Fitting a helical minibinder to a KTSC domain-containing protein

An oily protein surface with charges along its rim poses a double problem: a binder has to cover the nonpolar part while getting along with the polar residues around it. The site considered here, on a KTSC domain-containing protein from Deferribacter, is of this kind. Its helices present aliphatic and aromatic side chains, with acidic and basic groups close by.

The target sequence is: MRKDAEQIEVKSYSIEQAQYVTPEKLIFEKAKDGYLHVNRTDDNKFFIYLSDDELNVNYITVPFQIEDMVNLILQAFDEGKKELGTFLLYHLAGLGSVEVEF

The starting design, a minibinder of 77 residues, is: MEEDERISSEEIDEMIDELERLRREADFSDAKDEFFLEVIDFLRESKEEGRGGRLVLLVFRATMRVFRRILRRKRRR

This is the structural model for those sequences.
């Protein structure tokens, strides 16, 4: 089946169109318009990016501290967006899918 | 890709116990309490799923820092 096509291309996302935004703006303004990804860097920071159906990264953040991520998750719960908060929390266990130099 | 550090099931249980104790003492709003319950569920699943100890520790410590900040703000009111 063709289910694996996107898995095969996970590491081939294009960042040519990507705009750098704050984590808050990405999560609370942009995330509804794409697929949200969470990556951990070597120094225990996180960055997030938003992709579309054509494997373009449209928005990406600079790496930020885990405490800032936890605060964003809490903000999601405070705003009644429990599903978003739960997604971010569990995606912390996720693996890096895009290597971006900052 | 894999975490180097090992964290025992007992250590995760201690983290959960500490979070539960602080939840009781802090008496947070429903939304904040749901957040902390979700972190506790994440820790429980980390025992079963075999998530790396470094990630578990980072999440726990960050959550504790958020707890302390929230408690300080409550006292300032």
């Amino acid at each position: 089946m063709r289910k694996d096509a996107e898995q095969i291309e996970v590491k081939s996302y294009s960042i040519e169109q990507a705009q750098y935004v704050t984590p808050e703006k990405l999560i609370f303004e942009k995330a509804k318009d794409g697929y949200l990804h969470v990556n951990r860097t070597d120094d225990n920071k996180f960055f997030i990016y938003l992709s579309d159906d054509e494997l373009n990264v449209n928005y990406i953040t600079v790496p930020f501290q885990i405490e800032d991520m936890v605060n964003l998750i809490l903000q999601a719960f405070d705003e009644g967006k429990k599903e978003l908060g739960t997604f971010l929390l569990y995606h912390l266990a996720g693996l890096g899918s895009v290597e971006v130099e900052f | 890709m894999e975490e180097d550090e090992r964290i025992s099931s007992e250590e995760i249980d201690e983290m959960i116990d500490e979070l539960e104790r602080l939840r009781r003492e802090a008496d947070f709003s429903d939304a904040k309490d749901e957040f902390f319950l979700e972190v506790i569920d994440f820790l429980r699943e980390s025992k079963e799923e075999g998530r790396g100890g470094r990630l578990v520790l980072l999440v726990f410590r960050a959550t504790m820092r958020v707890f302390r900040r929230i408690l300080r703000r409550k006292r300032r009111r």

Every structure and outcome here is a prediction, and none rests on a binding measurement.

The binder meets the target mainly through its second and third helices. A script chooses the substitutions, which are always in the binder, and each variant is built on and compared with the best design so far, the incumbent.

Tyrosine in place of Lys32, with threonine in place of Val66, is predicted to impair binding severely. In the starting design, Lys32 lies against target Leu74 and forms a salt bridge with target Asp78, while Val66 rests on target Val70. The variant cannot be placed reliably on the target, so there are no new contacts to show which change matters.

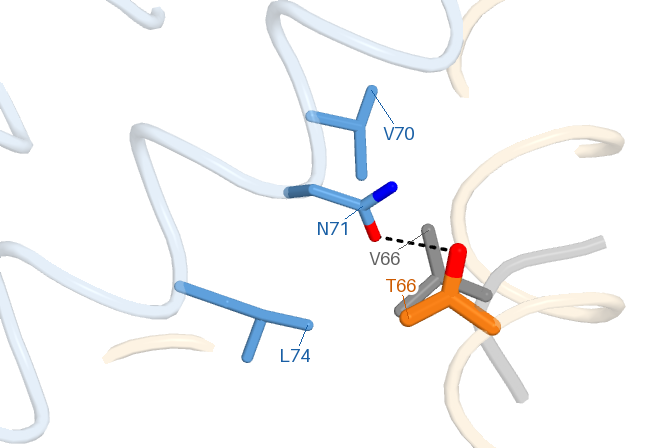
Threonine in place of Val66 near target Val70, Asn71 and Leu74, with the old side chain gray, the new one orange and target residues blue. Throughout, dashed lines are the polar contacts of just the one model drawn; the text counts only contacts that most of the models share.

Arginine in place of both Glu38 and Glu45 gives a far poorer predicted binder. Despite its charge, Glu38 lies against target Phe77, Thr86, Leu89 and Tyr90, and Glu45 meets the same tyrosine. No dependable complex emerges. Longer side chains of opposite charge may be hard to accommodate here.

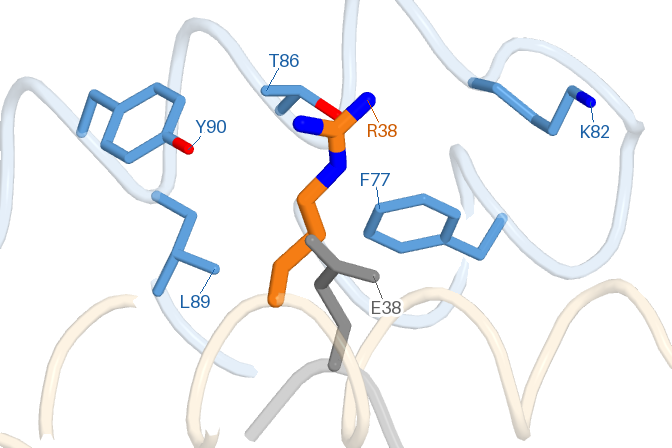
Arginine in place of Glu38, beside target Phe77, Thr86, Leu89 and Tyr90.

With tyrosine in place of both Val59 and Ala62, the design is much less likely to bind, by the model. Val59 only grazes the target, while Ala62 sits against target Ile66 and Val70. The variant's position is uncertain, but large rings plausibly need more room than this face of the third helix offers.

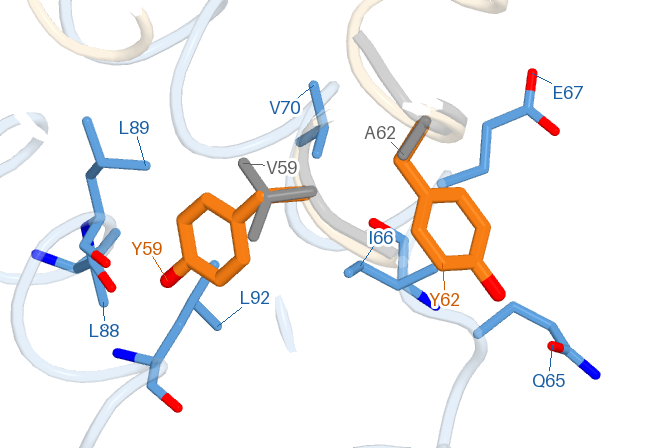
Tyrosine in place of Val59 and Ala62, overlaid on the earlier design's pose near target Ile66, Val70, Leu89 and Leu92.

Tyrosine in place of Glu34 and tryptophan in place of Glu38 are predicted to weaken binding greatly. Both glutamates touch target Phe77. Aromatic rings can be good partners for phenylalanine, yet the model finds no convincing arrangement, perhaps because of the added bulk. The starting design remains the incumbent.

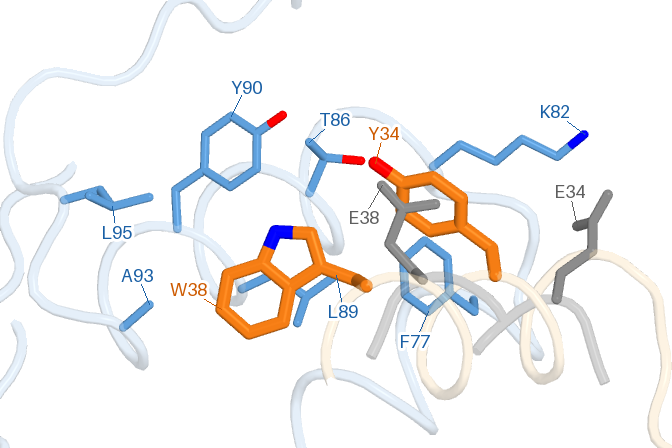
Tyrosine in place of Glu34 and tryptophan in place of Glu38, near target Phe77, Lys82 and Tyr90.

Valine in place of Phe42, with alanine in place of Ser46, is predicted to improve binding. Val42 keeps the contacts with target Leu89 and Tyr90, though a backbone hydrogen bond to Tyr90 disappears. Ala46 brushes target Leu95, where serine had no steady partner. Elsewhere some contacts lapse, while binder Ala31, Val39 and Glu45 gain target Asp78, Leu89 and Leu95, respectively. Trimming the helix may let it settle differently. Both substitutions carry forward.

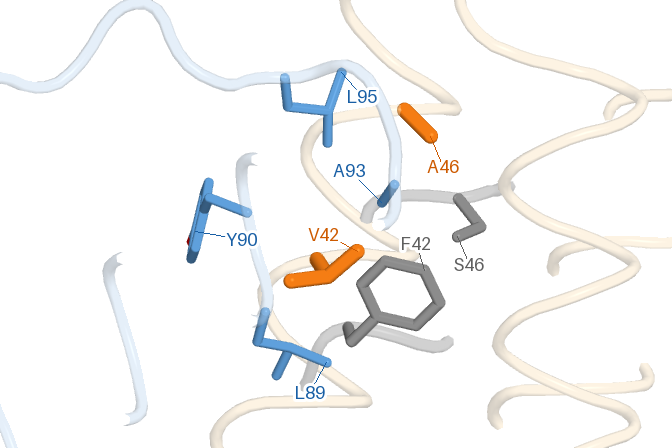
Valine in place of Phe42 and alanine in place of Ser46, with target Leu89, Tyr90 and Leu95.

Valine in place of both Lys32 and Ala46 makes a much poorer predicted binder. The incumbent has a salt bridge from Lys32 to target Asp78 and a glancing contact from Ala46 to target Leu95, whereas the variant has no trustworthy placement. Losing the charge pair could contribute, as could valine's modest tendency to form helices.

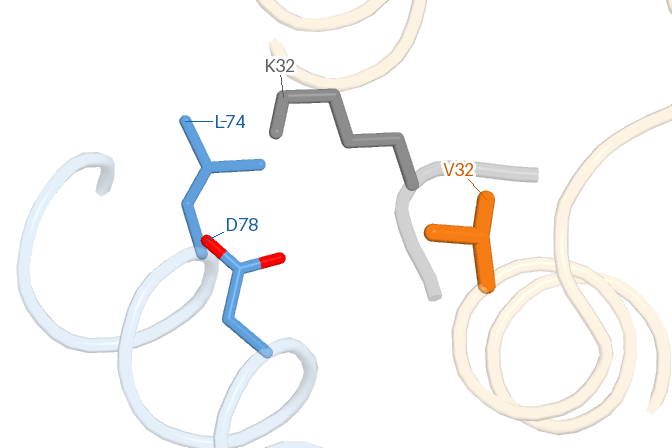
Valine in place of Lys32, next to target Leu74 and Asp78.

With phenylalanine in place of Leu55 and serine in place of Ala62, the design is predicted to bind more weakly. Phe55 meets target Arg40 and Ala93 just as leucine did, while position 62 trades target Ile66 for Val70. Binder Arg54 gains a hydrogen bond to target Asn44, but loses its salt bridge with target Asp43 and approaches the positive Arg40, an exchange that may be costly.

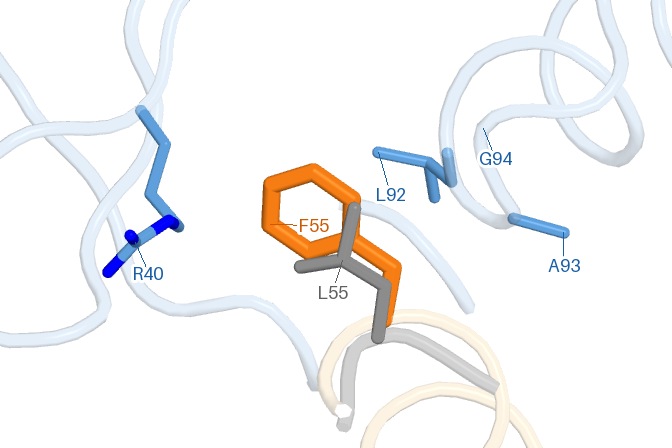
Phenylalanine in place of Leu55, near target Arg40, Leu92 and Ala93.

Leucine in place of Val59, together with proline in place of Arg65, is predicted to impair binding sharply. Val59 had rested on target Leu92 and Ala93, and Arg65 had formed a salt bridge with target Glu67. The new contacts cannot be read with confidence. Proline is the natural suspect, since it removes the charge and interrupts a helix's backbone hydrogen bonds.

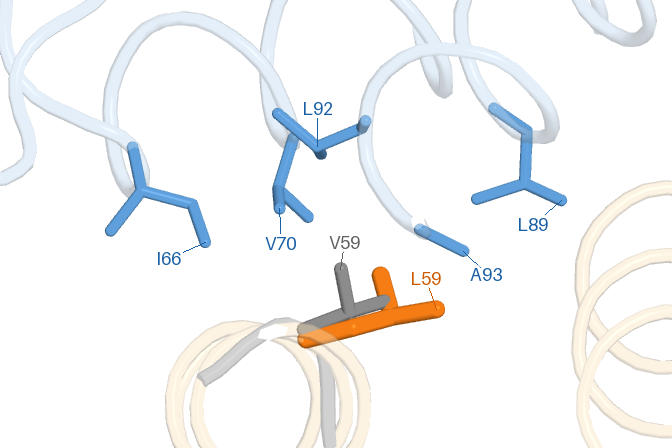
Leucine in place of Val59, with target Ile66, Leu89, Leu92 and Ala93.

Valine in place of Glu38 and leucine in place of Glu49 yield a better predicted binder. Val38 touches target Phe77, Thr86 and Leu89 as glutamate did, probably without the cost of stripping water from a charged group. Leu49 skims target Leu95, where its predecessor had no stable contact. Binder Ala31 also gains target Phe77, and binder Phe35 gains target Leu89. This variant becomes the incumbent.

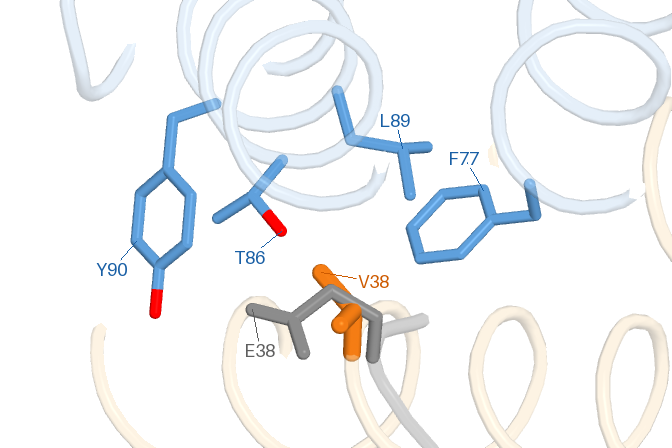
Valine in place of Glu38, among target Phe77, Thr86, Leu89 and Tyr90.

Glutamine in place of Glu45, with arginine in place of Ala62, is predicted to weaken binding. Gln45 keeps target Tyr90 but lets go of Leu95. Arg62 presses against target Glu67 and Val70, which alanine scarcely reached, yet binder Ala31 and Phe67 lose target Phe77 and Leu74. The long side chain may make its own contacts at the expense of others.

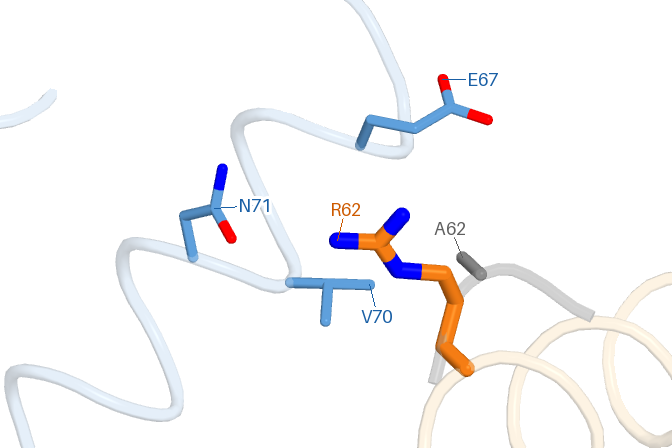
Arginine in place of Ala62, beside target Glu67, Val70 and Asn71.

Tyrosine in place of Lys32 and alanine in place of Glu45 leave predicted binding about the same. Tyr32 leans on target Leu74, which the lysine by now only brushes, while Ala45 largely withdraws from target Tyr90 and Leu95. A gain may offset a loss, and neither is kept. Tyrosine is evidently tolerable here, which casts suspicion on its earlier companion Thr66, although the surrounding design has changed.

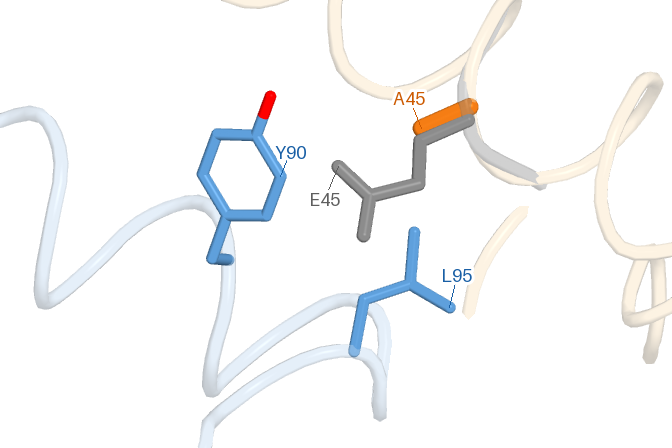
Alanine in place of Glu45, near target Tyr90 and Leu95.

With glutamine in place of Arg51 and valine in place of Leu58, the design is less likely to bind, by the model. Val58 meets target Phe46 and Ile66, where leucine made only light contacts, but position 51, in a binder loop, slips nearly clear of target Leu95. The long arginine may have provided useful cover for that leucine.

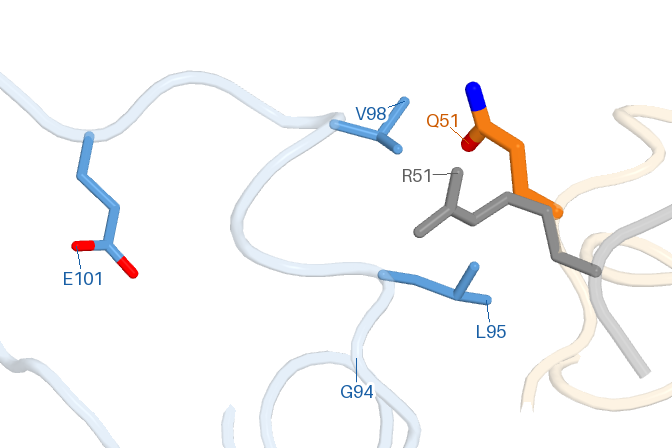
Glutamine in place of Arg51, with target Gly94, Leu95, Val98 and Glu101.

Glutamine in place of Glu34, with phenylalanine in place of Arg54, makes little difference to predicted binding. Gln34 stays against target Phe77 and Lys82 without the former salt bridge to the lysine. Phe54 meets target Asn44, giving up both a salt bridge with target Asp43 and a like-charge encounter with target Arg40. Neither bridge seems essential, and the incumbent stands.

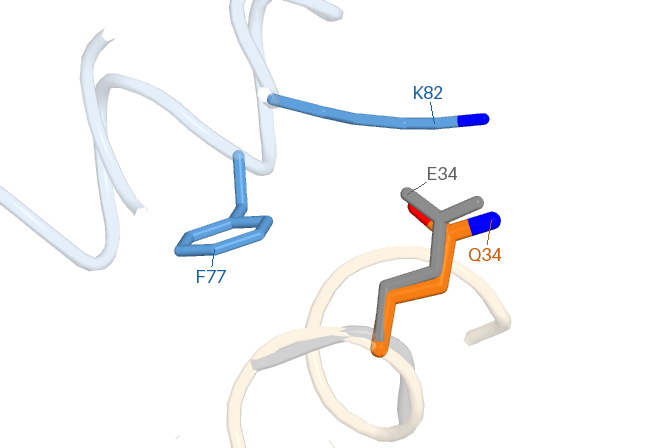
Glutamine in place of Glu34, beside target Phe77 and Lys82.

Isoleucine in place of Phe36 and lysine in place of Val66 are predicted to strengthen binding. Position 36 has no lasting target contact before or after. Val66 only just reached the target, whereas Lys66 lies along target Val70 and hydrogen bonds to target Asn71. A hydrocarbon stem with a polar tip plausibly suits this boundary, though an indirect effect of Ile36 is possible. Both are kept.

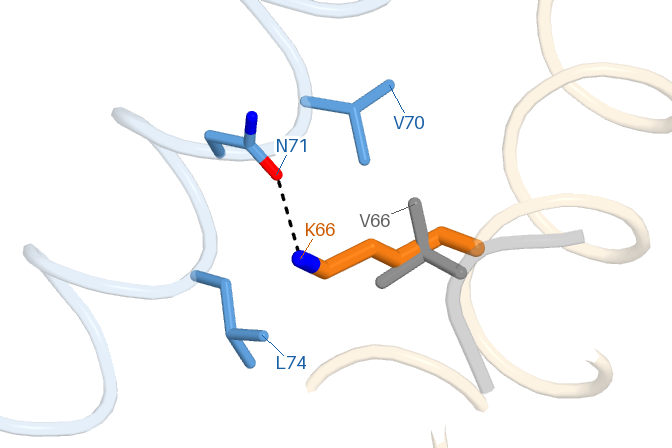
Lysine in place of Val66, with target Val70, Asn71 and Leu74.

Histidine in place of Glu34, with threonine in place of Val39, gives a comparable predicted binder. His34 retains target Phe77 and Lys82 without the salt bridge, again suggesting that this charge pair is dispensable. Thr39 touches target Leu89 more lightly than valine did. Neither substitution is adopted.

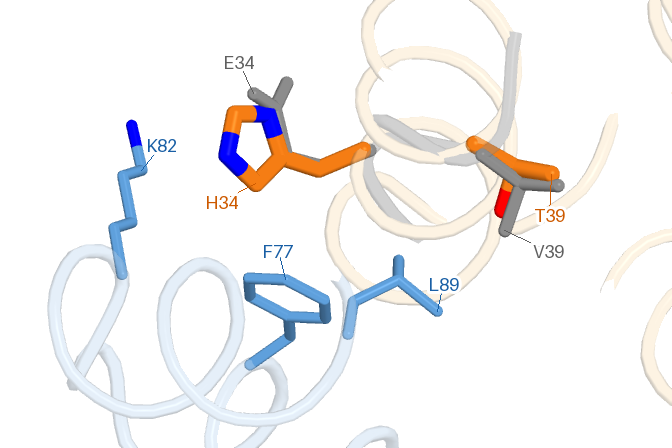
Histidine in place of Glu34 and threonine in place of Val39, near target Phe77, Lys82 and Leu89.

With leucine in place of Phe35 and alanine in place of Val42, the design is predicted to bind far more weakly. Phe35 spans target Val70, Ile73, Leu74, Phe77 and Leu89, and leucine fails to reach Val70 and Leu89. Ala42 still meets target Tyr90, but binder Glu45 loses it, and other outlying contacts go too. The broad ring probably anchors the interface, although the smaller residue at 42 may share the blame.

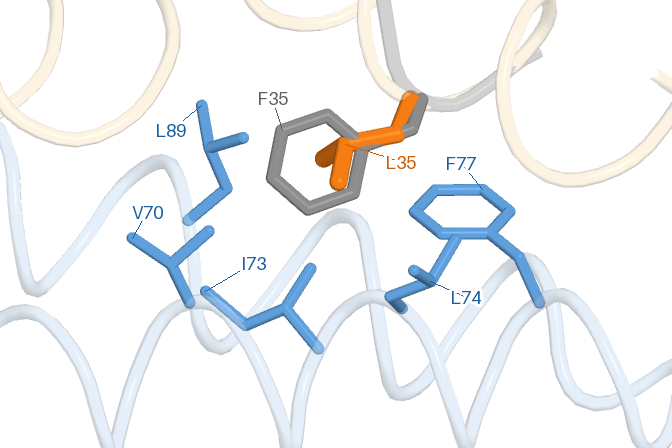
Leucine in place of Phe35, among target Val70, Ile73, Leu74, Phe77 and Leu89.

Arginine in place of Glu48 and isoleucine in place of Ala62 make the design more likely to bind, by the model. Neither residue at 48 holds a steady target contact. Ile62 meets target Ile66 as alanine did, presumably burying more nonpolar surface. Binder Arg54 also moves away from target Arg40 and forms a salt bridge with target Asp43, which binder Leu55 and Leu58 now touch. Both substitutions enter the incumbent.

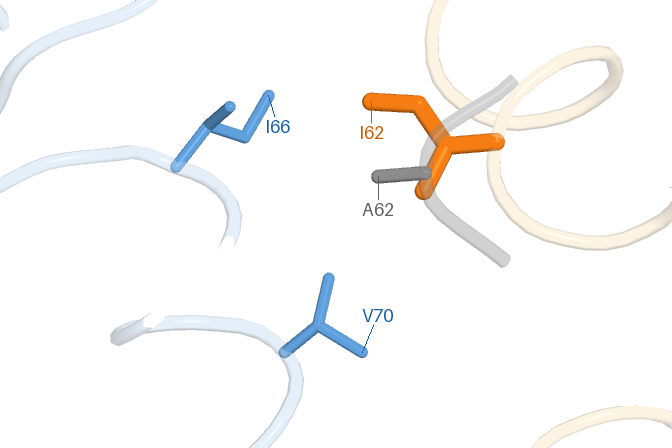
Isoleucine in place of Ala62, next to target Ile66 and Val70.

Methionine in place of Ala31, with valine in place of Ile62, is predicted to impair binding. Both keep their predecessors' partners, with Met31 adding target Lys82 and Val62 adding target Glu67 and Val70. However, binder Glu34 loses Lys82, and binder Leu55 and Leu58 leave target Asp43. The local gains may come with a poorer overall fit.

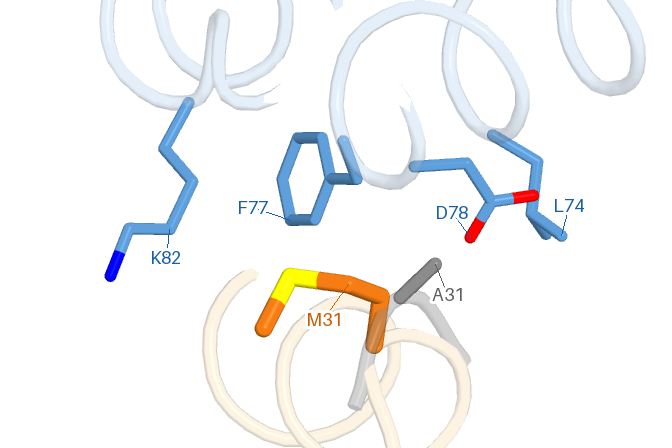
Methionine in place of Ala31, near target Phe77, Asp78 and Lys82.

Glutamate in place of Asp30 and isoleucine in place of Val59 leave predicted binding essentially unchanged. Position 30 still has no regular partner, and Ile59 rests on target Leu92 and Ala93 as valine did. These conservative substitutions reshuffle some other contacts to no apparent advantage, and they are not kept.

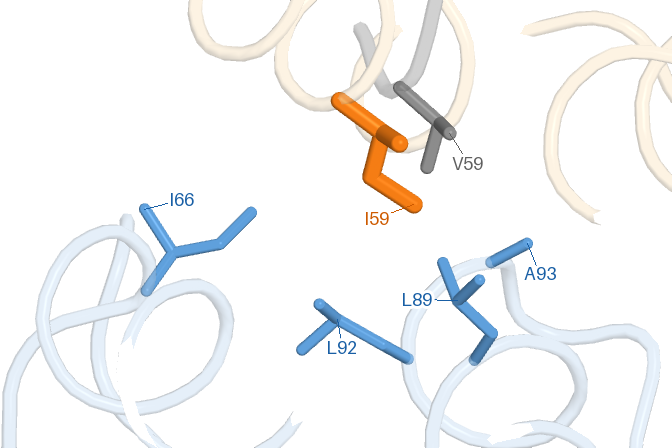
Isoleucine in place of Val59, with target Ile66, Leu89, Leu92 and Ala93.

The best design overall is therefore the incumbent carrying Ile36, Val38, Val42, Ala46, Arg48, Leu49, Ile62 and Lys66. It is a far better predicted binder than the start, and its interface is modelled with confidence.

Its sequence is: MEEDERISSEEIDEMIDELERLRREADFSDAKDEFILVVIDVLREAKRLGRGGRLVLLVFRITMRKFRRILRRKRRR

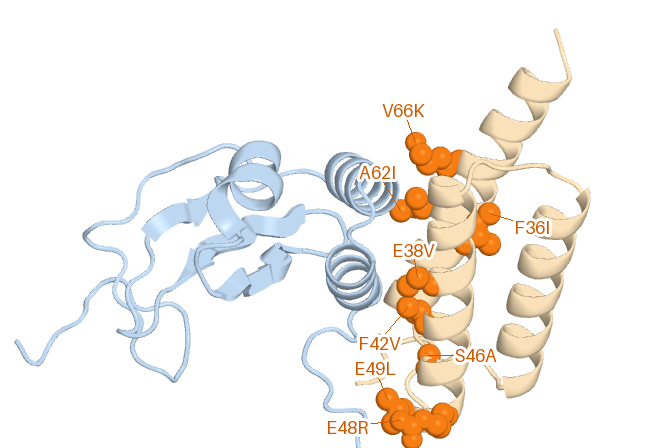
The whole final complex, with the target pale blue, the binder pale orange and side chains that differ from the start as orange spheres.

Because the substitutions come in pairs, lessons about single positions remain inferences. On the binder's second helix, the predictions favor a broad aromatic ring at 35, spanning target Val70, Ile73, Leu74, Phe77 and Leu89, with compact nonpolar residues at 38 and 42 covering the patch from target Phe77 to Tyr90. On the third helix, they favor valine or isoleucine at 59 against target Leu92 and Ala93, and isoleucine at 62 against target Ile66.

At the rim, the predictions favor long side chains with polar ends: lysine at binder position 66 for target Val70 and Asn71, and arginine at 51 over target Leu95. Salt bridges from binder positions 34 and 54 appear negotiable. The changes to avoid are shrinking positions 35 and 42 together, placing arginine or tryptophan at 38, crowding 59 and 62 with tyrosines, making 62 polar or charged, and putting proline in the third helix.